The target is thioredoxin domain-containing protein 17 from a protostome, a small member of the thioredoxin family. The site is a patchwork of loops and neighbouring helices and strands, including the acidic C-terminal tail, and the binder is an antibody Fv. Every structure and binding verdict here comes from computation, not experiment.

Target sequence: MASNVSIEGFDQLKSTLEKYDKDKRIFVLFSGSKGKDGHSWCPDCVAAEKPIEEAVKSSLPSNGVFIECFVGDRASWKDTNCPFRTDSQTRLTDIPTLVEWGTPKRLVERELLDTETIKILFEED

Starting Fv: VH: QVQLVQSGAEVKKPGSSVKVSCKASGYTFTNYDTSWVRQAPGQGLEYLGYIDPRLGIANYNDKFKGRVTITADKSTSTAYMELSSLRSEDTAVYYCARGSTRKRSNGIDVWGQGTMVTVSS VL: DVVMTQSPLSLPVTLGQPASISCRSSQSFLFSRGYNTLYWFQQRPGQSPRRLIYKVSKRDSGVPDRFSGSGSGTDFTLKISRVEAEDVGVYYCMQQAFIPSTFGQGTKLEIK

Modelled complex:
């Protein structure tokens, strides 16, 4: 689980992204926050956990950083003023969403159920 | 030579749909996004969205969500943009352009010749 | 959406003189990761746009060195050191630092 980082909320996202050199490839997974049972309230996020873990384990680049960013509870996510929805750097409409930070590339929902599709995101140019 | 060649001009009635093709040559189609931009007569440029043909995933400007569909055929190196429920304000030249790669945000660089779409009753 | 505001919208220039086009963003590009995804395009009469500048200041292949880009934060500039007749057209800035990508409204460069 090297380079695996878990954070909560938009402020932690911003401060965490500042820690890495420009030559790092940063991948951020946006998911619903975990509840008492240790699982995300978001069923699609739960369903995507295994394919994402498999892709990260097998194919995360050596200069890659994988960040789990929890967007809040269901009520917070559904608020139209949720910063993950409104901030022009994220503009999320769906969770789970996986991005390579600093690029326009996003995988959302069903796309994150396919380990091979996730591996393509990790490929070198 | 890197080149994008688009389908010919179209005249459409309000409420119909149009599908514009964009054939790429001179580069590895699956390594680049293909973006779509439009320009109403005498007006500026407006971004519609893009497709990543390797991932098979499109992204859209929210202004056009629900009306625009962007697709790609890797076997023919061709991208397509379909705009439905056409209105007179959709009259524009529609451009495809080669976009960013996954890692490099070099933006749009090479443009197609444009396809005039005229919507009139 | 992030608005890119160009000035002037019309720019008559005497041949051989410098020209300067401003592009101002409604949001600062000085954010935590500093992505410099600002571009300049030229559209000659009757033609498709052509990229001149990418990453704020990098000239595209085949672009004459009389074109230069600069800026940061909210303020970006395209300069032409000596305007030539072939430079007539409309110039657009574009950003891809924010979602969705947006263009400036364009600056029409004309020869006096």

Numbering is sequential along each chain. Binder residues are marked VH or VL; unmarked residues belong to the target.

The starting design is the running best when VH p.Arg54Glu + p.Arg102Phe + p.Arg104Pro + p.Ser105Gly is tried. VH Arg54 pairs with Glu123 and rests on Ile120, VH Arg102 holds Asp125 and the Glu123 backbone, and the other two only graze the target. Introduce these substitutions and what you get is a steep decline in predicted binding. No reliable pose emerges, plausibly because positive charge is stripped away, and negative charge added, beside an acidic tail.

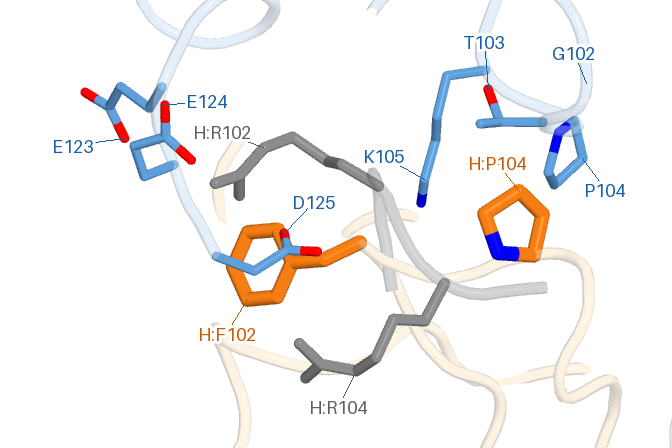
VH p.Arg102Phe + p.Arg104Pro, laid onto the earlier pose near target Gly102 to Lys105 and Glu123 to Asp125, with old side chains gray, new ones orange and target residues blue. Only one of the repeated predictions is pictured each time, with dashes for its possible hydrogen bonds; the text counts only contacts that most of the models share.

Next comes VH p.Ile57Leu with VL p.Phe31Tyr + p.Tyr35Gln + p.Ile99Leu. VH Ile57 lies against Glu111, the VL Ile99 backbone hydrogen-bonds to Ser88 and Arg91, and the aromatics make glancing contact. One would expect this variant to bind more weakly than the running best. Its placement is uncertain, so the contacts cannot identify a culprit.

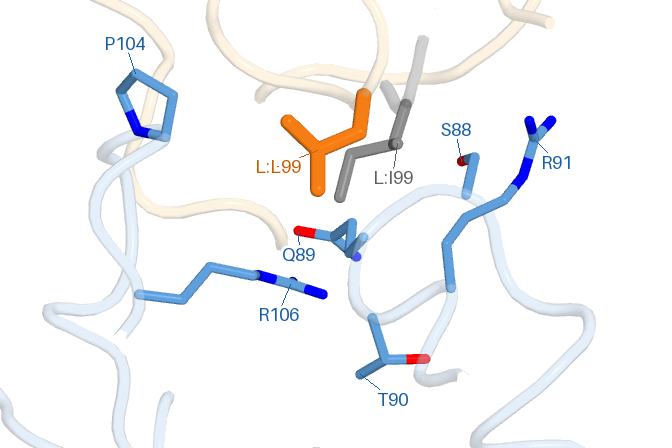
VL p.Ile99Leu beside target Ser88 to Arg91.

In VH p.Leu55Val + p.Arg102Gly, the original leucine covers Leu107 and Ile120, and the arginine grips the tail. The prediction is no gain, no loss, and the running best stands. Valine only brushes Thr117 and Ile120, and glycine keeps no lasting contact. The VH Arg102 salt bridge seems dispensable here, though the contacts do not explain why these losses cost so little.

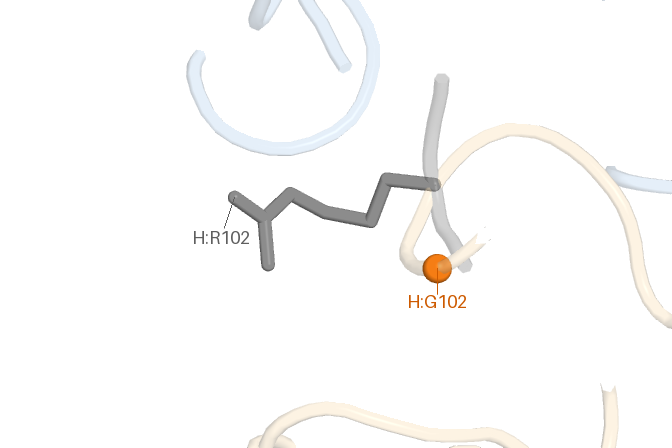
VH p.Arg102Gly, with the old binder laid onto the new pose.

VH p.Ser100Arg + VL p.Pro100Ile replaces a serine with no steady partner and a proline at the edge of Arg91. Make this pair and predicted binding improves, giving a new running best. The arginine just reaches Gly102 to Pro104, the isoleucine takes over packing against Arg91 from VL Ile99, and VH Leu55 picks up Leu121. Fuller packing may be the reason, but neither substitution is tested alone.

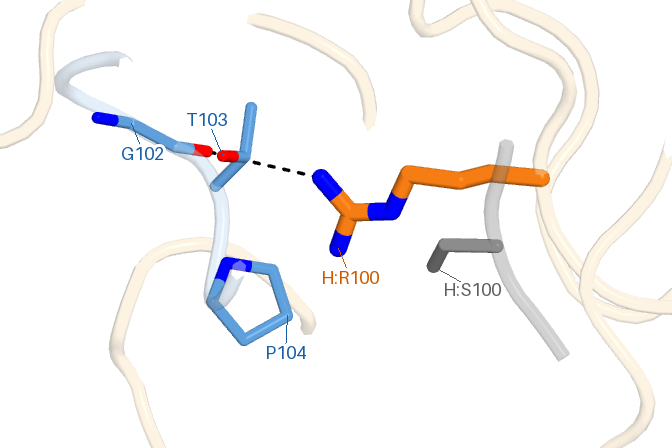
VH p.Ser100Arg near target Gly102, Thr103 and Pro104.

On that background comes VH p.Asp33Pro + VL p.Ala97Thr. The aspartate forms a salt bridge with Lys105; the alanine has no regular contact. One would expect far weaker binding than the running best. The model finds no convincing pose, perhaps because proline both removes a partner for Lys105 and constrains the CDR-H1 backbone.

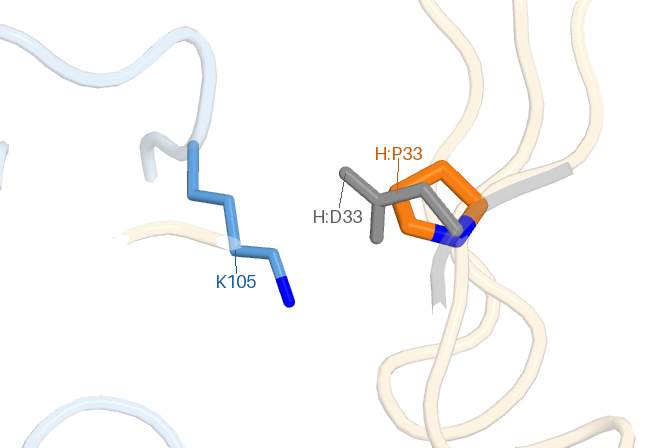
VH p.Asp33Pro beside target Lys105.

VH p.Ile57Pro + VL p.Ser32Phe changes an isoleucine that now skims Arg106, Leu107 and Glu111, and a serine that skims Gln89 and Gly102. This variant is one to drop, with much worse predicted binding and no dependable pose. Such light contacts hardly explain it; proline may distort CDR-H2, or phenylalanine may crowd the interface.

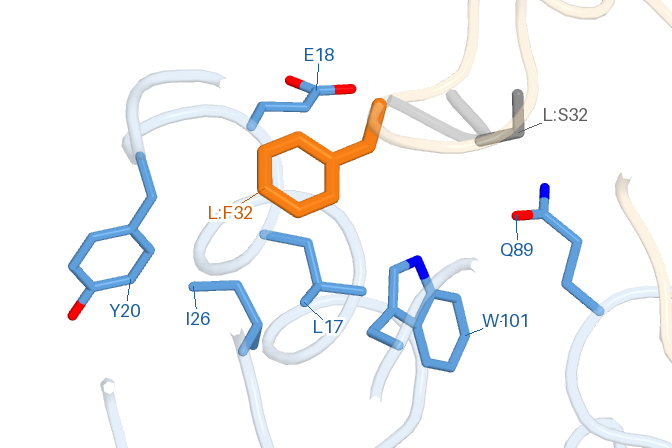
VL p.Ser32Phe near target Leu17, Tyr20, Ile26, Gln89 and Trp101.

With VH p.Asp52Glu + p.Lys103Met, the outgoing aspartate pairs with Lys105, and the lysine lies against Asp125, hydrogen-bonding through its backbone. Introduce both and predicted binding scarcely moves, so neither is kept. The pose, however, is different: glutamate has no steady partner, while methionine settles on Leu107, Ile120 and Leu121. Hydrophobic burial may offset the lost polar contacts.

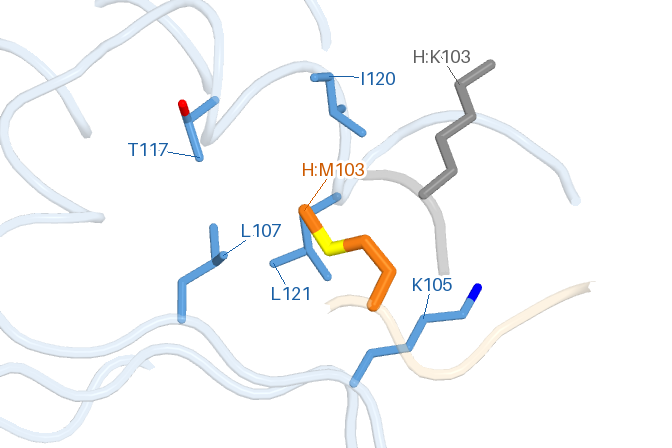
VH p.Lys103Met near target Leu107, Ile120 and Leu121, with the old binder laid onto the new pose.

VH p.Arg102Glu + VL p.Phe31Met alters an arginine now bridging Glu123 and Asp125, and a phenylalanine grazing Gln89 and Trp101. This variant is expected to bind much more weakly than the running best, and cannot be placed reliably. Since glycine is tolerated at VH 102, repulsion from the tail is likelier than simple loss of the bridges, although the methionine may contribute.

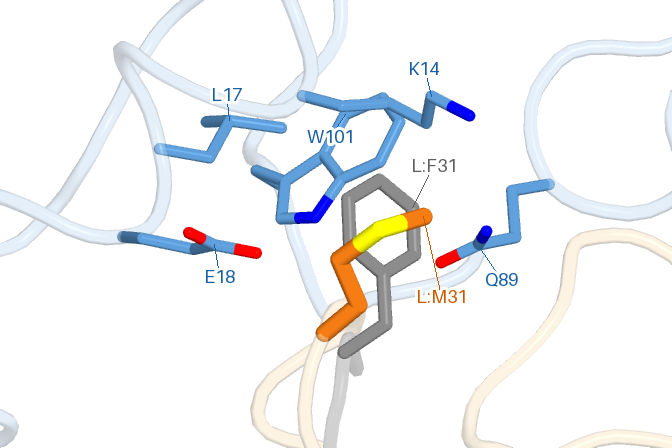
VL p.Phe31Met near target Lys14, Leu17, Glu18, Gln89 and Trp101.

Now take VH p.Asp52Leu + p.Leu55Met + p.Thr101Met with VL p.Tyr35Thr. In order, the old residues meet Lys105, the Ile120 and Leu121 patch, Asp125 (faintly) and Gly102. The variant is dropped, as modelled binding is worse. The Fv shifts, putting VH Leu52 on Glu111 and VH Met55 on Asp114, while VH Asp33 loses Lys105 and VH Tyr50 loses Pro104. Releasing that target loop probably outweighs the new packing.

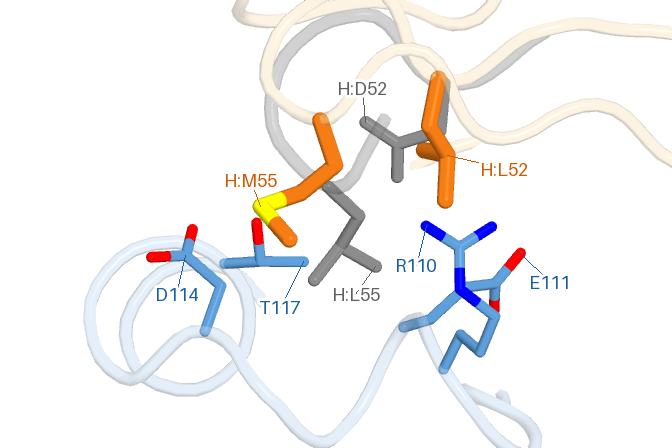
VH p.Asp52Leu + p.Leu55Met near target Arg110, Glu111, Asp114 and Thr117, with the old binder laid onto the new pose.

In VH p.Arg100Phe + VL p.Arg33Trp, the VH arginine lightly touches Gly102 to Pro104. The VL arginine hydrogen-bonds to the backbone of Tyr20, Asp21 and Lys24 and leans on Ile26 and Trp101. Put in both aromatics and predicted binding falls sharply, leaving no trustworthy pose. Bulky, rigid rings may not fit where flexible arginines do.

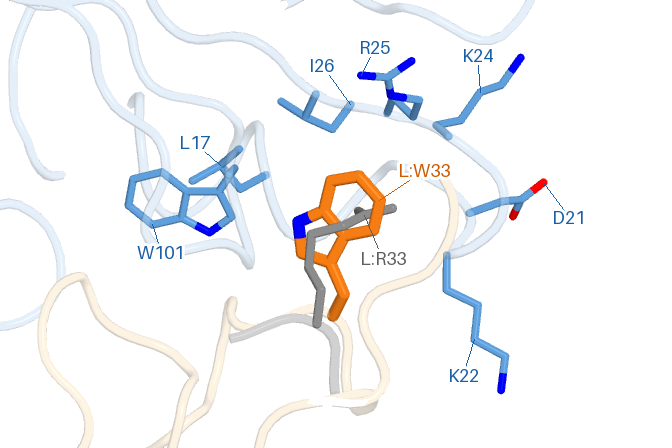
VL p.Arg33Trp near target Asp21, Lys24, Ile26 and Trp101.

VH p.Tyr50Thr + VL p.Arg33Asn changes that same VL arginine, along with a tyrosine that lies over Pro104 and Lys105 and hydrogen-bonds to the Pro104 backbone. One would expect this variant to bind far more tightly, and it becomes the running best. Threonine still touches Pro104, while asparagine has no stable contact. The pose shifts, bringing VH Asn31 and VH Arg54 to Asp125 and VH Asn59 to Pro104. Smaller side chains may let the whole Fv seat better, though their contributions cannot be separated.

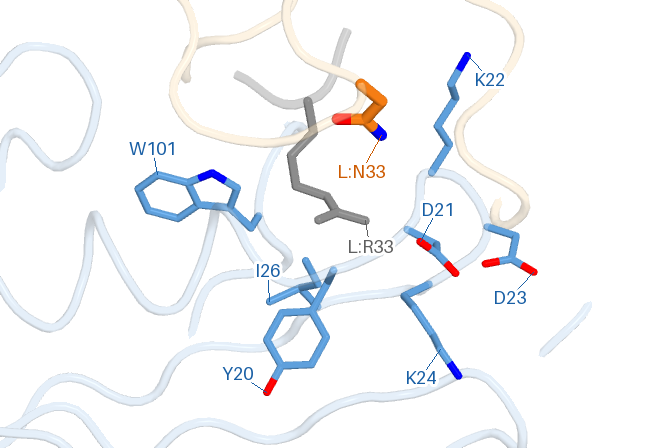
VL p.Arg33Asn near target Tyr20 to Lys24, Ile26 and Trp101.

From there comes VH p.Asp52Glu + p.Arg104Asn with VL p.Leu30Asp + p.Phe31Ile. VH Asp52 pairs with Lys105, and VH Arg104 now hydrogen-bonds to the Lys24 and Trp101 backbone. VL Leu30 contacts Lys14 and Gln89, and VL Phe31 covers Leu17 and Trp101. This one is dropped for much poorer predicted binding. In a shifted pose, glutamate keeps the salt bridge, but asparagine and aspartate disengage and isoleucine moves to Gln89. Losing hold of the target's N-terminal region is a likely cost.

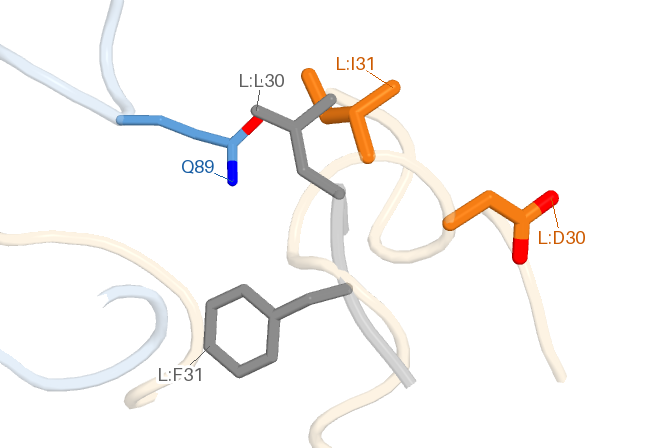
VL p.Leu30Asp + p.Phe31Ile near target Gln89, with the old binder laid onto the new pose.

VH p.Asn31Ser + VL p.Thr37Tyr replaces an asparagine resting on Asp125 and a threonine without a steady contact. Introduce them and what you get is a decline in computed binding. Serine scarcely reaches Asp125, tyrosine grazes Gly102, and VH Arg102 loses its hydrogen bond to the Glu123 backbone. A looser hold on the tail may be responsible.

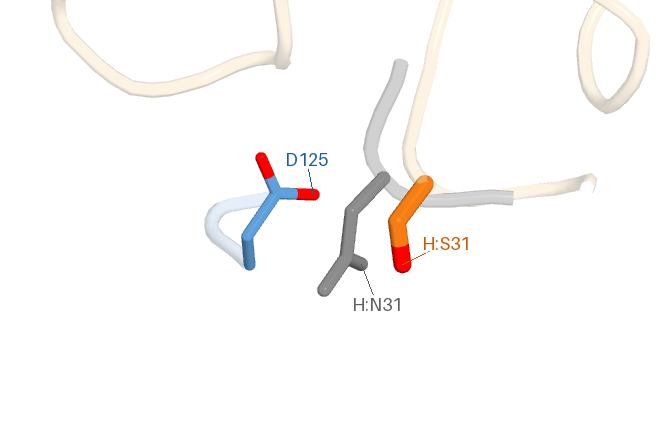
VH p.Asn31Ser beside target Asp125.

In VH p.Ile57Leu + VL p.Phe29Tyr, the isoleucine sits against Glu111 and the phenylalanine brushes Gln89. One would expect weaker binding than the running best. Leucine retains Glu111 and tyrosine meets Gln89 more fully, yet VH Asn31 and VH Arg54 both lose Asp125. The cost appears indirect, again falling on the tail.

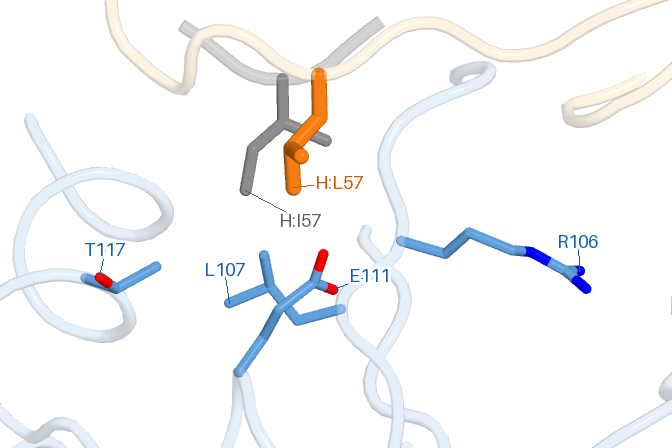
VH p.Ile57Leu near target Arg106, Leu107, Glu111 and Thr117.

Consider VH p.Asp33Glu + p.Arg100Asp with VL p.Ser32Tyr + p.Phe98Ala. The aspartate pairs with Lys105, the arginine contacts Gly102 and Thr103, the serine skims Tyr20 and Lys22, and the phenylalanine lies on Gln89. There is no predicted gain or loss, so the running best stays. VH Glu33 preserves the salt bridge, VH Asp100 disengages, VL Tyr32 finds Ile26 and VL Ala98 meets Ser88. New VL packing may balance the contacts lost by CDR-H3.

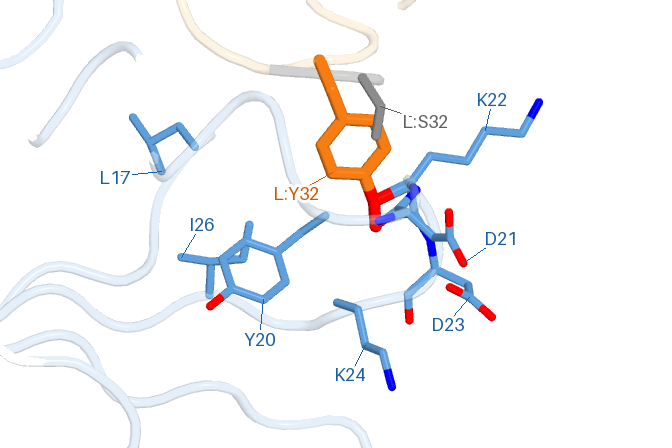
VL p.Ser32Tyr near target Leu17, Tyr20 to Lys24 and Ile26.

VH p.Leu55Glu + p.Asn59Gly changes the leucine covering Ile120 and Leu121 and an asparagine hydrogen-bonded to the Pro104 backbone. Make both substitutions and predicted binding drops steeply, with no credible pose. A carboxylate is probably costly against that hydrophobic patch, where valine is tolerated, and glycine also gives up the asparagine's contact.

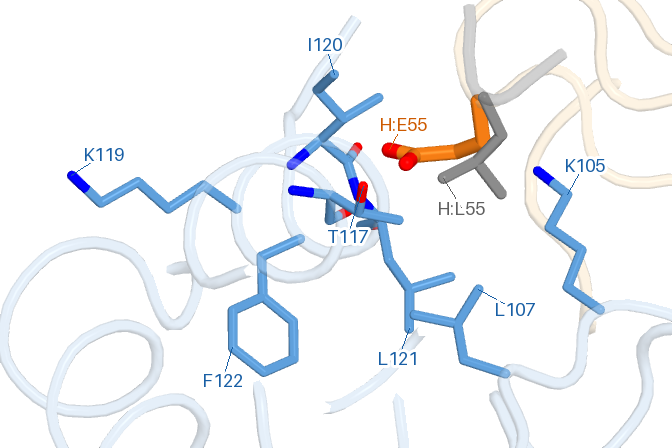
VH p.Leu55Glu, laid onto the earlier pose near target Leu107, Ile120 and Leu121.

VH p.Ser105Gly with VL p.Gly34Leu + p.Thr37Tyr + p.Ile100Pro changes residues that all lack steady contacts, and restores the original VL proline. One would expect tighter binding, and this becomes the running best. VL Leu34 settles against Trp101 and Gly102, and VL Tyr37 against Gly102; the proline grazes Arg91 and the glycine stays unengaged. VH Arg100 also gains a salt bridge to Asp125, and VH Thr101 a hydrogen bond to Lys105. The added CDR-L1 packing plausibly helps, but the same tyrosine and glycine also appear in losing variants, so the credit belongs to the combination.

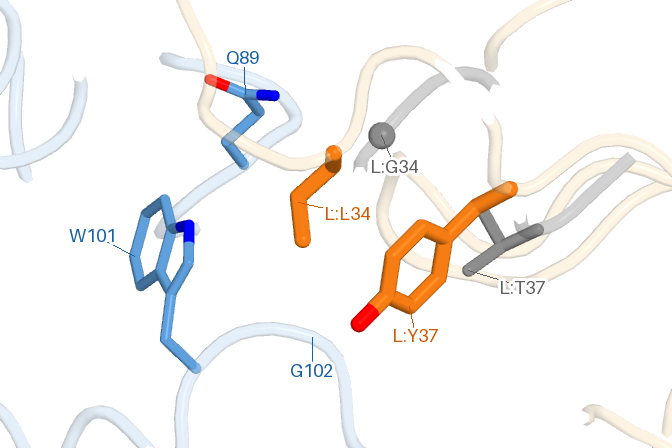
VL p.Gly34Leu + p.Thr37Tyr near target Gln89, Trp101 and Gly102.

That variant is the best overall, with a confidently modelled interface and far better predicted binding than the start. It carries VH p.Tyr50Thr + p.Ser100Arg + p.Ser105Gly and VL p.Arg33Asn + p.Gly34Leu + p.Thr37Tyr.

Final Fv: VH: QVQLVQSGAEVKKPGSSVKVSCKASGYTFTNYDTSWVRQAPGQGLEYLGTIDPRLGIANYNDKFKGRVTITADKSTSTAYMELSSLRSEDTAVYYCARGRTRKRGNGIDVWGQGTMVTVSS VL: DVVMTQSPLSLPVTLGQPASISCRSSQSFLFSNLYNYLYWFQQRPGQSPRRLIYKVSKRDSGVPDRFSGSGSGTDFTLKISRVEAEDVGVYYCMQQAFIPSTFGQGTKLEIK

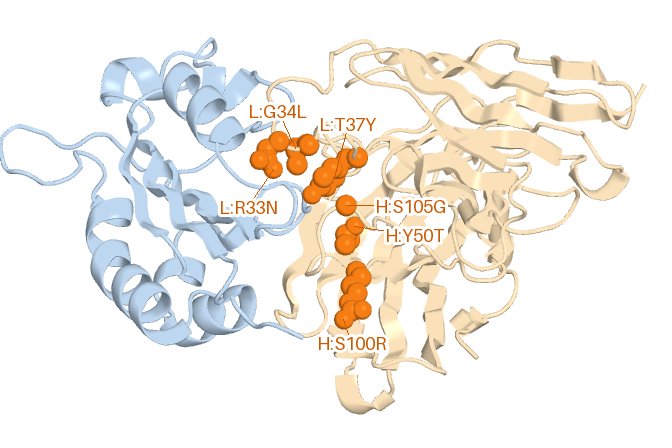
The final complex, with the target pale blue, the binder pale orange and side chains that differ from the start as orange spheres.

For this target, the predictions favor matched charges: carboxylates at VH 33 and 52 around Lys105, and arginines at VH 54, 100 and 102 facing the acidic tail, though the last two can each be lost in some combinations. They favor a hydrophobic residue at VH 55 over Ile120 and Leu121, isoleucine at VH 57, and compact VH Thr50 with VH Asn59 at Pro104. VH Arg104 and the small, polar VL Asn33 hydrogen-bond to backbone between Leu17 and Lys24, with VL Phe31 packed nearby. VL Leu34 and VL Tyr37 supply bulk at Trp101 and Gly102, while VL Asp1 and the VL Ile99 backbone hold the Ser88 to Arg91 loop.

Because every substitution comes with others, the cautions are inferences. The predictions disfavor acids at VH 54, 55 or 102, proline at VH 33 or 57, replacement of VL Phe31, and large aromatics at VH 100 and VL 33 together.